Mutating a nanobody against a DUF465 protein

The target was a DUF465 domain-containing protein from Alphaproteobacteria, or possibly one domain of it: MVAYDEGAEDFYYGGYAMSLEEMIDELKTKHQALEAAIDEQIHRPHPDDIEIASLKKQKLRIKDEIATITNQ

The starting binder was a 122-residue nanobody, numbered here sequentially rather than by an antibody scheme: QVQLVESGGGLVQAGGSLRLSCAASGRTSSIDMIGWFRQAPGKERDIVAAINMRSGGTYYADSVKGRFTISRDNAKNTVYLQMNSLKPEDTAVYYCNALLTDSSGNILSSSWGQGTQVTVSS

Here is the predicted structure of the unmutated complex.
Amino acid sequence: MVAYDEGAEDFYYGGYAMSLEEMIDELKTKHQALEAAIDEQIHRPHPDDIEIASLKKQKLRIKDEIATITNQ
Amino acid sequence: QVQLVESGGGLVQAGGSLRLSCAASGRTSSIDMIGWFRQAPGKERDIVAAINMRSGGTYYADSVKGRFTISRDNAKNTVYLQMNSLKPEDTAVYYCNALLTDSSGNILSSSWGQGTQVTVSS
């Protein structure tokens, strides 16, 4: 979850102030990591559909956060 | 908190091999996956490979499949990246990062360390 303060140039992520560019980079990294986690789960002998759905929801939320920050 | 320390980088000729290490410390019980990322000058940071610390399952980016192997030693909380058949385009700073699971089941990432430089000369 990304928190921000309207009217300020910095945003807060993980309890630290960071620039918009840094925050976007961290979200992109998390998105890539979630893709890897989903891929790993799918290739197990007995994939856990509940876990896959949870990971996909988190990935979609990250995509939405990036879109919100970038006005898209 | 989880801290990750990368090591094992260096200069190697194309076609050569290197083995990177990622040692984890701190609250390591919360680690779900450890991933290797790399960043070349002027490029974005991209995932290279990852391993699930509970299942042992792996993920590889297409650009490294068949050349790189990720492995774990859970007793030491350490992850290795064996890099074979290295190419000049593999030149980058390599970082490891952990996906953590909080008490609510949400995935969080750890802090980035300083990384380890890998330079592949032609």
């Amino acid at each position: 979850m990304v928190a921000y303060d309207e009217g300020a140039e910095d945003f807060y992520y993980g309890g630290y102030a960071m620039s918009l560019e840094e925050m976007i980079d961290e979200l992109k990294t998390k998105h890539q990591a979630l893709e890897a986690a989903i891929d790993e789960q799918i290739h197990r002998p007995h994939p856990d559909d509940i876990e896959i759905a949870s990971l996909k929801k988190q990935k979609l939320r990250i995509k939405d956060e990036i879109a919100t920050i970038t006005n898209q | 908190q989880v801290q990750l320390v990368e090591s094992g980088g260096g200069l190697v000729q194309a076609g050569g091999s290197l083995r990177l290490s990622c040692a984890a410390s701190g609250r390591t019980s919360s680690i779900d996956m450890i991933g290797w990322f790399r960043q070349a000058p002027g490029k974005e940071r991209d995932i290279v490979a990852a391993i699930n610390m509970r299942s042992g399952g792996t993920y590889y980016a297409d650009s490294v499949k068949g050349r790189f192997t990720i492995s774990r030693d859970n007793a030491k909380n350490t992850v290795y990246l064996q890099m074979n058949s290295l190419k000049p385009e593999d030149t980058a700073v390599y970082y490891c990062n952990a996906l953590l699971t909080d008490s609510s089941g949400n995935i969080l990432s750890s802090s980035w360390g300083q990384g380890t430089q890998v330079t592949v000369s032609s």

The site lay mainly along a target helix running through Glu26, Thr29, Ala33, Ala36 and Glu40. The nanobody's framework met the Glu26 end, its CDR1 and CDR3 loops covered the middle, and CDR2 sat by Glu40. Nothing was measured at the bench; all structures and effects on binding were computed. A script chose the mutations, applying each set to the best binder so far, the working design.

The first trial made p.Thr58Val in CDR2, where the threonine grazed target Glu40. In this binder, the mutation was predicted to impair binding severely. The variant had no reliable placement on the target. Valine keeps threonine's shape but lacks its hydroxyl, so polarity may have mattered, though such a faint contact hardly explained the loss.

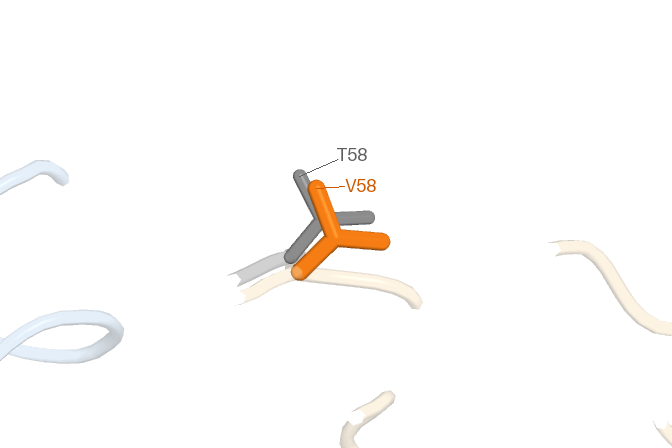
The site of p.Thr58Val, with the old side chain gray and the new one orange; target residues, blue in these close-ups, are too distant to appear here. Each close-up shows one of several predicted models, with close polar atoms joined by dashes; the description keeps to bonds found in a majority of the models.

Trial 2 combined p.Asn52Thr, p.Thr58Asn and p.Tyr59Asn in CDR2. Asn52 had rested against target Glu40, Thr58 had brushed it, and Tyr59 had covered target Ala36 and Asp39. Introducing the set greatly decreased predicted affinity, and no dependable complex emerged. Losing the aromatic cover was one plausible cause, but the effects could not be separated.

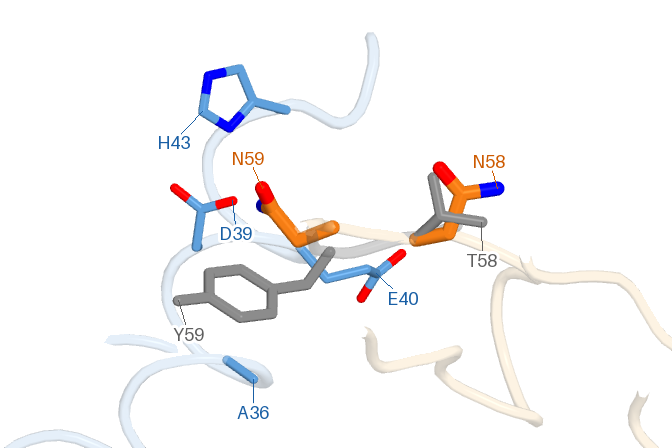
Mutations p.Tyr59Asn and p.Thr58Asn beside target Ala36, Asp39, Glu40 and His43.

Trial 3 made p.Gly57Pro at a CDR2 glycine that just reached target Glu40. The model suggested that this left affinity far lower than before, and it could not place the binder with confidence. Glycine allows backbone angles that proline's ring forbids, so the loop may have been forced out of shape.

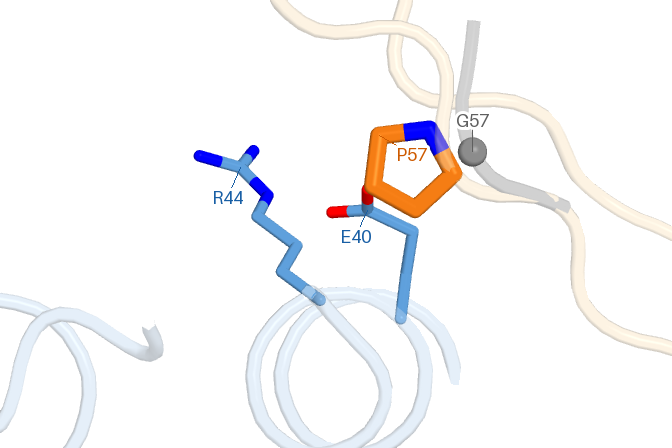
Mutation p.Gly57Pro with target Glu40 and Arg44.

Trial 4 joined p.Gly57Val to p.Leu99Gly and p.Ile107Val. Gly57 lay by target Glu40. In CDR3, Leu99 touched target Ala33, while Ile107 leaned on target Leu34 and Gln58 and made backbone hydrogen bonds to target Lys30 and Gln58. The combination was expected to lower affinity sharply. No convincing pose remained, perhaps because it trimmed hydrophobic packing in CDR3 while also restricting CDR2.

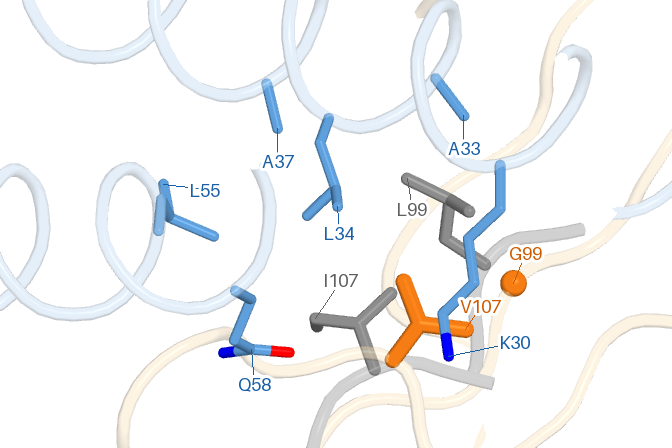
Mutations p.Ile107Val and p.Leu99Gly among target Lys30, Ala33, Leu34 and Gln58.

Trial 5 brought together p.Ser29Asp, p.Asp32Leu and p.Thr58His. Ser29 and Asp32, in CDR1, had no lasting contact with the target, and Thr58 grazed its Glu40. With these adopted, the target was predicted to be held more tightly, and the variant became the working design.

The new residues touched little: Asp29 made no consistent contact, Leu32 brushed target Leu55, and His58 brushed target Glu40. Elsewhere, binder Asn52 and Ser55 gained hydrogen bonds to target Glu40 and Arg44 respectively, and binder Leu99 reached target Leu34. The mutations may have helped the loops settle, though none could be credited alone.

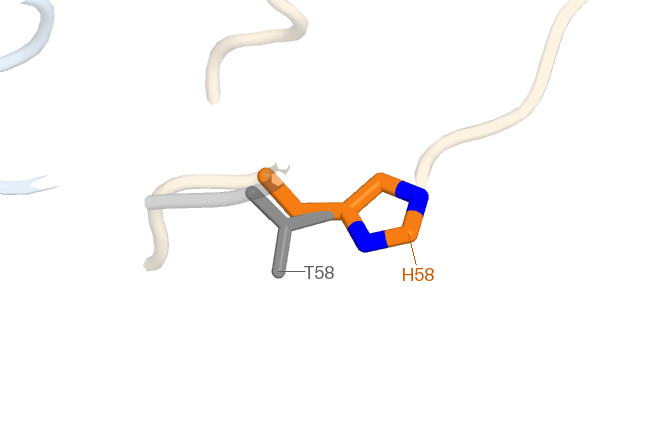
The site of p.Thr58His, with no target residue near enough to draw.

Trial 6 tested p.Leu32Gly, p.Tyr59Trp and p.Leu108Asn. Leu32 had skimmed target Leu55, Tyr59 had covered target Ala36 and Asp39, and Leu108 in CDR3 had made a backbone hydrogen bond to target Lys30. As for predicted binding, the set hurt it. The binder shifted, putting Trp59 against target Met23 and Gly32 near target Ile69, while Asn108 found no regular partner. Binder Met33 and Phe37 lost packing along the helix. The larger ring may have fitted poorly, but either companion mutation could have contributed.

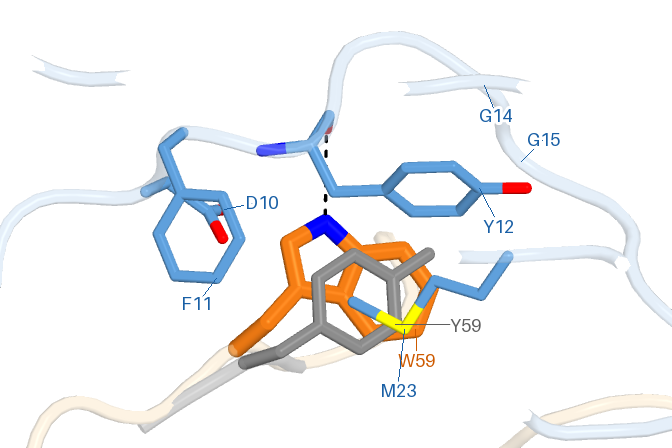
Mutation p.Tyr59Trp with target Asp10, Phe11, Tyr12 and Met23.

Trial 7 made p.Asn52Tyr, p.Tyr59Phe and p.Ile107Val. Asn52 had hydrogen-bonded to target Glu40, Tyr59 had lain over target Ala36 and Asp39, and Ile107 had met target Leu34 and Gln58. Placed in this binder, the mutations badly impaired modelled binding, leaving no trustworthy pose. Crowding at position 52 was a possible cause, as were the missing hydroxyl at 59 and the shorter side chain at 107.

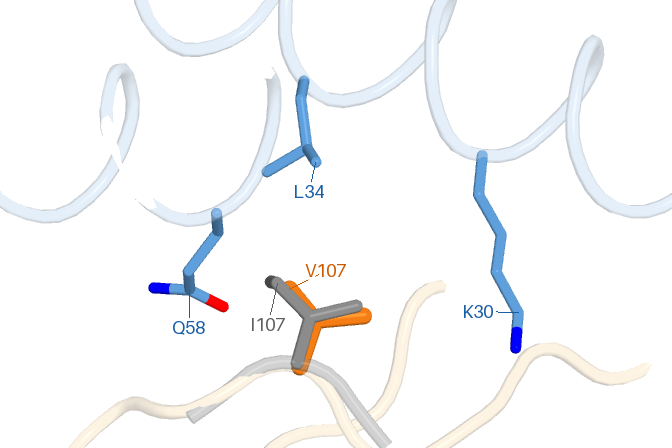
Mutation p.Ile107Val beside target Lys30, Leu34 and Gln58.

Trial 8 made p.Leu99Pro, at a leucine nestled against target Lys30, Ala33 and Leu34. Introducing proline decreased computed affinity steeply, and the binder's position became uncertain. Proline has less reach than leucine and no backbone amide hydrogen, so it probably disturbed both the packing and the base of CDR3.

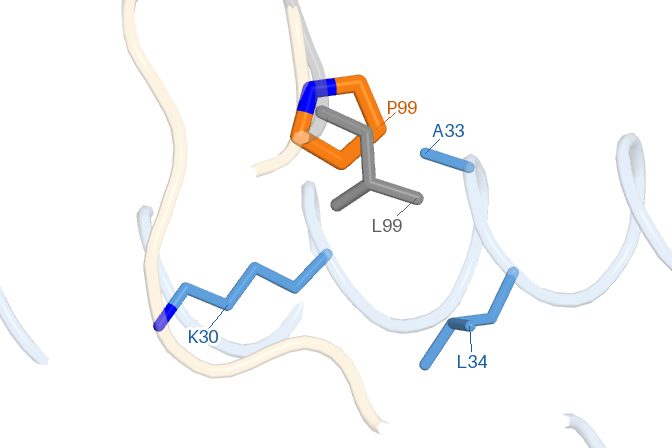
Mutation p.Leu99Pro with target Lys30, Ala33 and Leu34.

Trial 9 tried p.Gly57Glu, at the glycine bordering target Glu40. The model put affinity far below that of the working design and offered no reliable complex. Repulsion between the glutamates was conceivable, but uncharged proline had also fared badly, making a need for glycine's small size or flexibility the more general explanation.

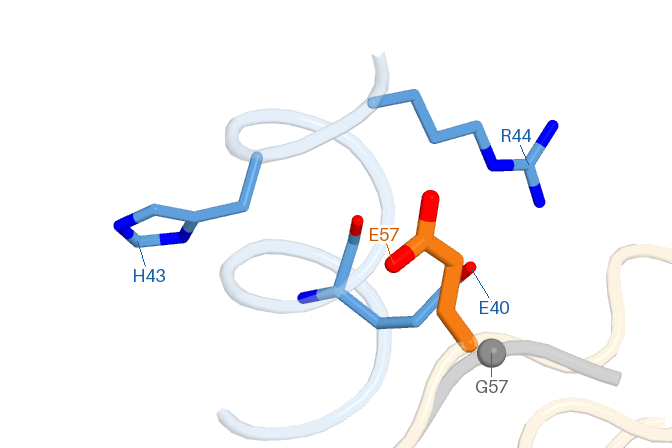
Mutation p.Gly57Glu near target Glu40, His43 and Arg44.

Trial 10 made p.Ser110Ala in CDR3, where the serine formed side-chain and backbone hydrogen bonds with target Glu26. This mutation was expected to lower affinity greatly. The binder moved, leaving Ala110 grazing target Glu65; binder Leu99 lost target Leu34, and binder Gly105 lost its bond to target Gln58. Since only a hydroxyl had been removed, that group likely helped anchor the loop.

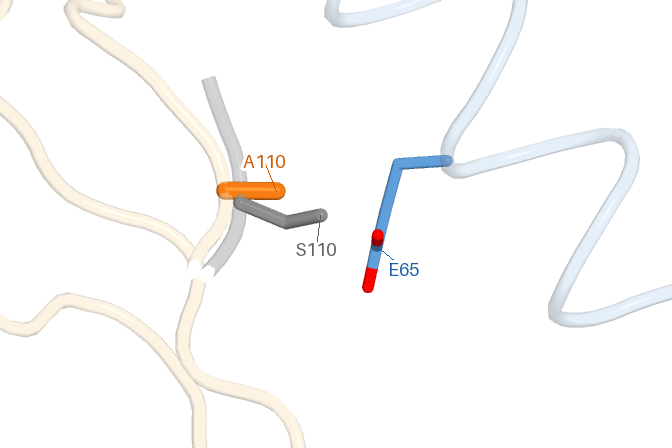
Mutation p.Ser110Ala with target Glu65.

Trial 11 combined p.Gly57Ser, p.Ile107Thr and p.Ser109Gly. Gly57 had bordered target Glu40, Ile107 had pressed against target Leu34 and Gln58, and Ser109 had lightly touched target Glu26 and Lys30. Had these been adopted, the predicted hold would have been much weaker. The binder docked differently, with Ser57 against target Glu9 and Thr68, and Thr107 and Gly109 just reaching target Glu21. Losing Gly57 or making position 107 polar could each have undermined the original fit.

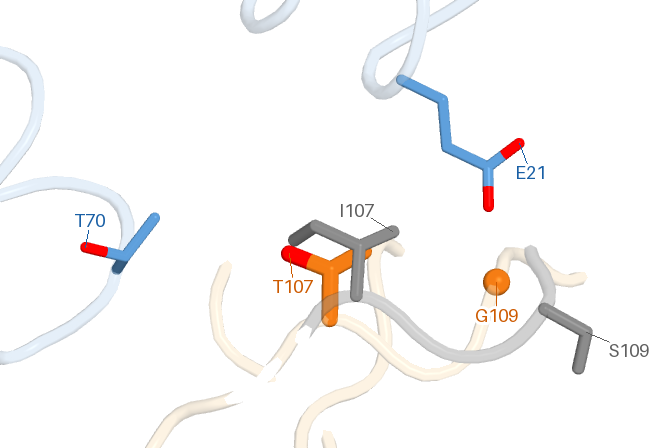
Mutations p.Ile107Thr and p.Ser109Gly with target Glu21 and Thr70.

Trial 12 turned to p.Ser55Lys, at a CDR2 serine that hydrogen-bonded to target Glu40 and Arg44. It hurt predicted binding. The lysine lay against target Arg44, bringing positive charges together. Although target Glu40 might seem to invite a lysine, repulsion from its neighbour and the lost hydrogen bonds probably outweighed any attraction.

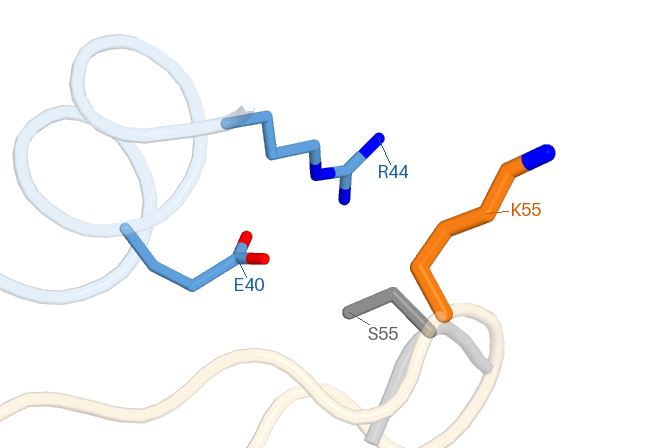
Mutation p.Ser55Lys beside target Glu40 and Arg44.

Trial 13 tested p.Tyr59Asn, p.Leu99Asp and p.Leu108Asp. Tyr59 had covered target Ala36 and Asp39, Leu99 had met target Lys30, Ala33 and Leu34, and Leu108 had made a backbone bond to that same lysine. In this binder, the set was predicted to impair binding heavily, and no pose was convincing. Burying aspartate against alanine and leucine would strip water from a charge, one likely cost among several.

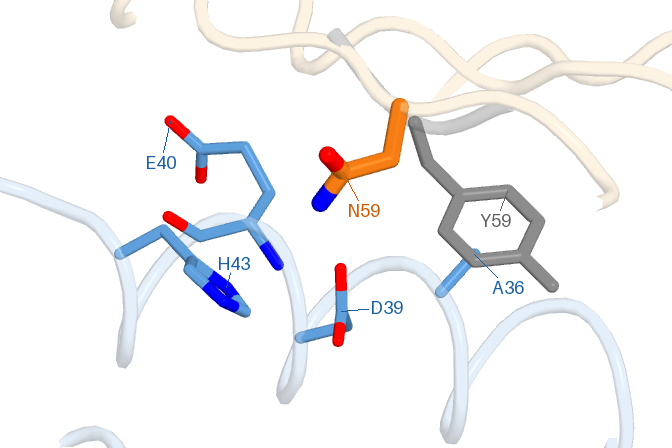
Mutation p.Tyr59Asn with target Ala36, Asp39, Glu40 and His43.

Trial 14 made p.Tyr59Thr, p.Leu108Ile and p.Ser110Gly. Tyr59 had rested on target Ala36 and Asp39, while Leu108 and Ser110 had bonded to target Lys30 and Glu26 respectively. Introducing these decreased modelled affinity by a wide margin. Thr59 still touched target Ala36 and now hydrogen-bonded to target Asp39, but Ile108 only skimmed target Lys30 and Gly110 had no stable contact. Binder Ile107 gained a backbone bond to that lysine, while binder Phe37 and Gly105 lost contacts. The new bonds apparently could not repay the losses.

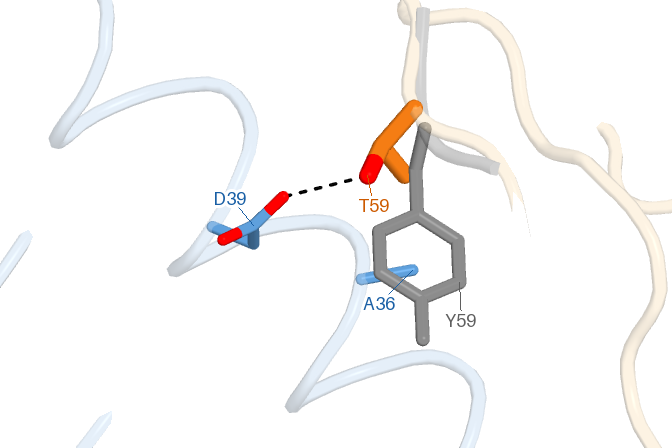
Mutation p.Tyr59Thr beside target Ala36 and Asp39.

Trial 15 isolated p.Leu108Ile, at the leucine with a backbone bond to target Lys30. The model suggested that affinity stayed about where it was, and the working design kept its leucine. Ile108 made no persistent contact, so that bond seemed dispensable. This pointed to the changes at 59 and 110 as the likelier trouble in the previous trial.

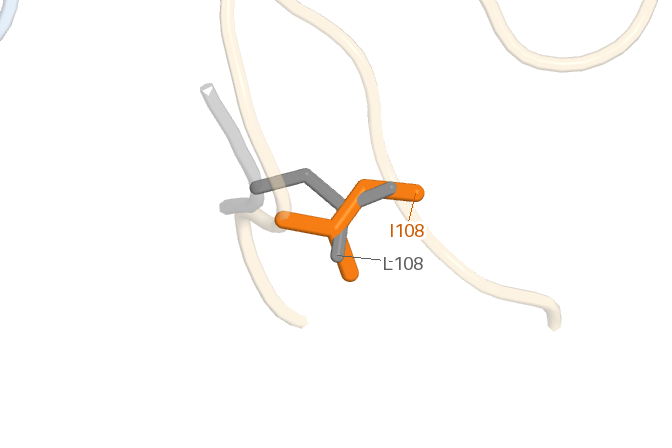
The site of p.Leu108Ile, with no target residue within drawing distance.

Trial 16 made p.Asn52Arg, at the asparagine that lay against target Glu40 and hydrogen-bonded to it. The mutation was expected to lower affinity. Arg52 formed salt bridges with target Glu40 and Glu51 and bonded to the backbone of target Ala37. However, it also approached the positive target Arg44, and binder Ser55 lost its bond to target Glu40. Those costs may have exceeded what the salt bridges offered.

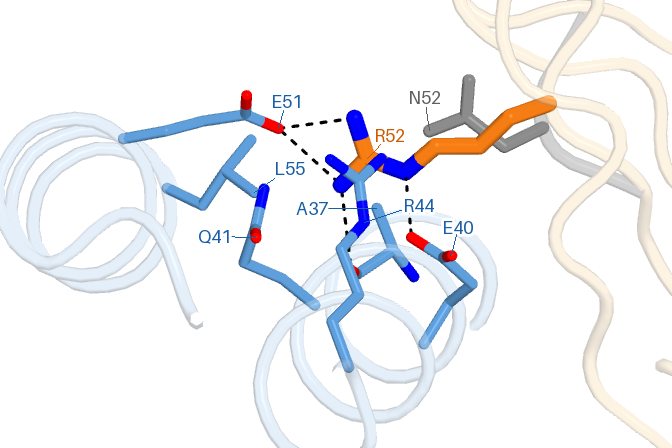
Mutation p.Asn52Arg among target Ala37, Glu40, Arg44 and Glu51.

Trial 17 tried p.Ala50Val in CDR2, where the alanine lightly touched target Ala36. With valine adopted, the target was predicted to be held far more weakly, and no dependable pose was found. There was probably too little room for a branched side chain, so a light contact need not mean a gap to fill.

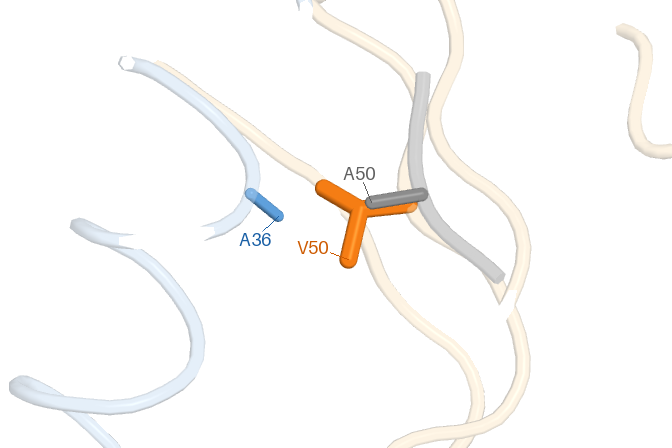
Mutation p.Ala50Val next to target Ala36.

Trial 18 concerned p.Gly105Asp, at a CDR3 glycine with a backbone hydrogen bond to target Gln58. It hurt computed binding considerably. The binder took up another pose, with Asp105 against Asn71 and Gln72 at the target's C-terminus. The loop may have needed glycine to present its backbone at the original site.

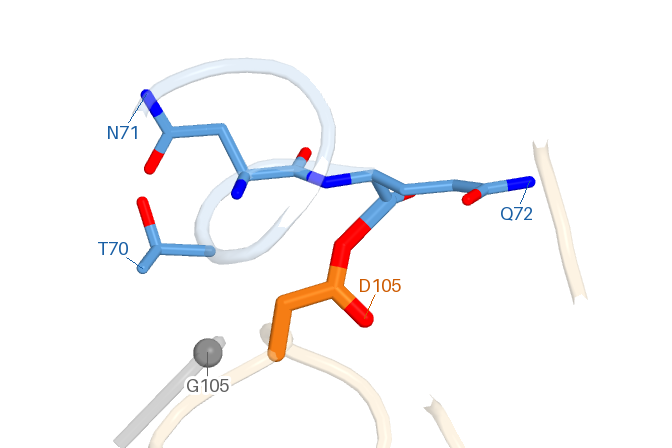
Mutation p.Gly105Asp with target Thr70, Asn71 and Gln72.

Trial 19 made p.Leu99Tyr, at the leucine touching target Lys30, Ala33 and Leu34. In this binder, the mutation was predicted to improve binding, and it entered the working design. Tyr99 rested on target Ala33, and the surrounding contacts rearranged. Binder Met33 moved from target Ala36 to Ala33. Binder Arg45 gained a salt bridge with target Asp25 and packing against target Thr29, while it and binder Phe37 gave up contacts with target Gln32. The broad ring may have reseated the binder on the helix, since its own contacts did not explain the gain.

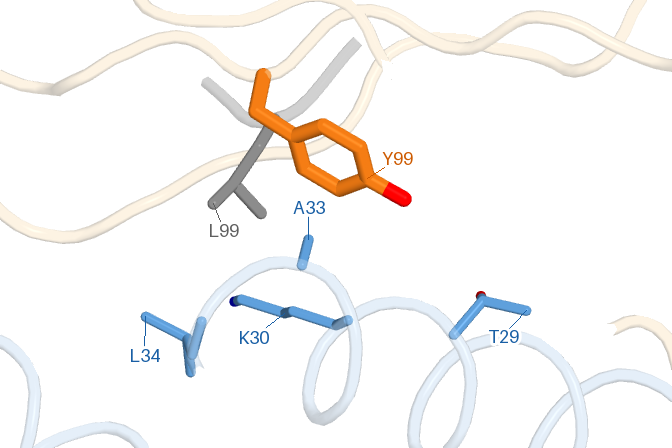
Mutation p.Leu99Tyr among target Thr29, Lys30, Ala33 and Leu34.

The best design overall carried p.Ser29Asp, p.Asp32Leu, p.Thr58His and p.Leu99Tyr. It had a confidently modelled interface and was predicted to bind far better than the start. Its sequence was: QVQLVESGGGLVQAGGSLRLSCAASGRTDSILMIGWFRQAPGKERDIVAAINMRSGGHYYADSVKGRFTISRDNAKNTVYLQMNSLKPEDTAVYYCNAYLTDSSGNILSSSWGQGTQVTVSS

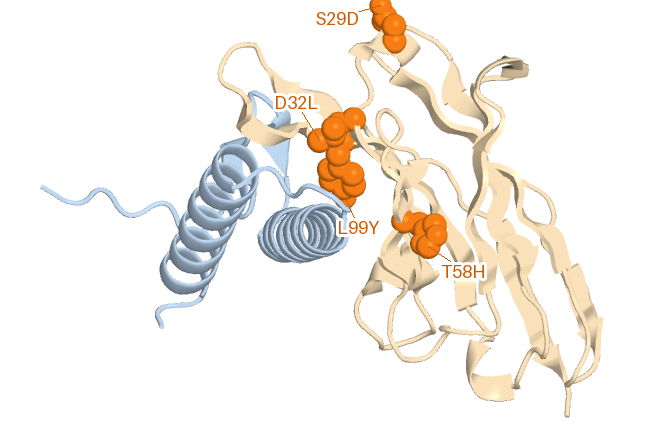
The whole final complex, with the target pale blue, the binder pale orange and the side chains that differ from the start as orange spheres.

Over the middle of the helix, the predictions favored sizeable hydrophobic or aromatic side chains: binder Met33, Tyr59, Tyr99 and Ile107 covered target Ala33, Leu34, Ala36 and Ala37. Support for Tyr59 and Ile107 came only from combined mutations, and Met33 was never varied. The framework, also untested, supplied complementary charges, pairing binder Glu44 and Arg45 with target Lys28 and Asp25, while binder Phe37 and Trp112 lay against target Thr29.

At the edges, the predictions favored small, neutral hydrogen-bonding residues: binder Asn52 and Ser55 by target Glu40, and serines near target Glu26, where binder Ser110 bonded earlier and Ser109 did in the final design. They also favored keeping binder Ala50, Gly57 and Gly105 small. They argued against valine at binder position 58, proline at 99, and positive charge near target Arg44, even when that charge brought new salt bridges.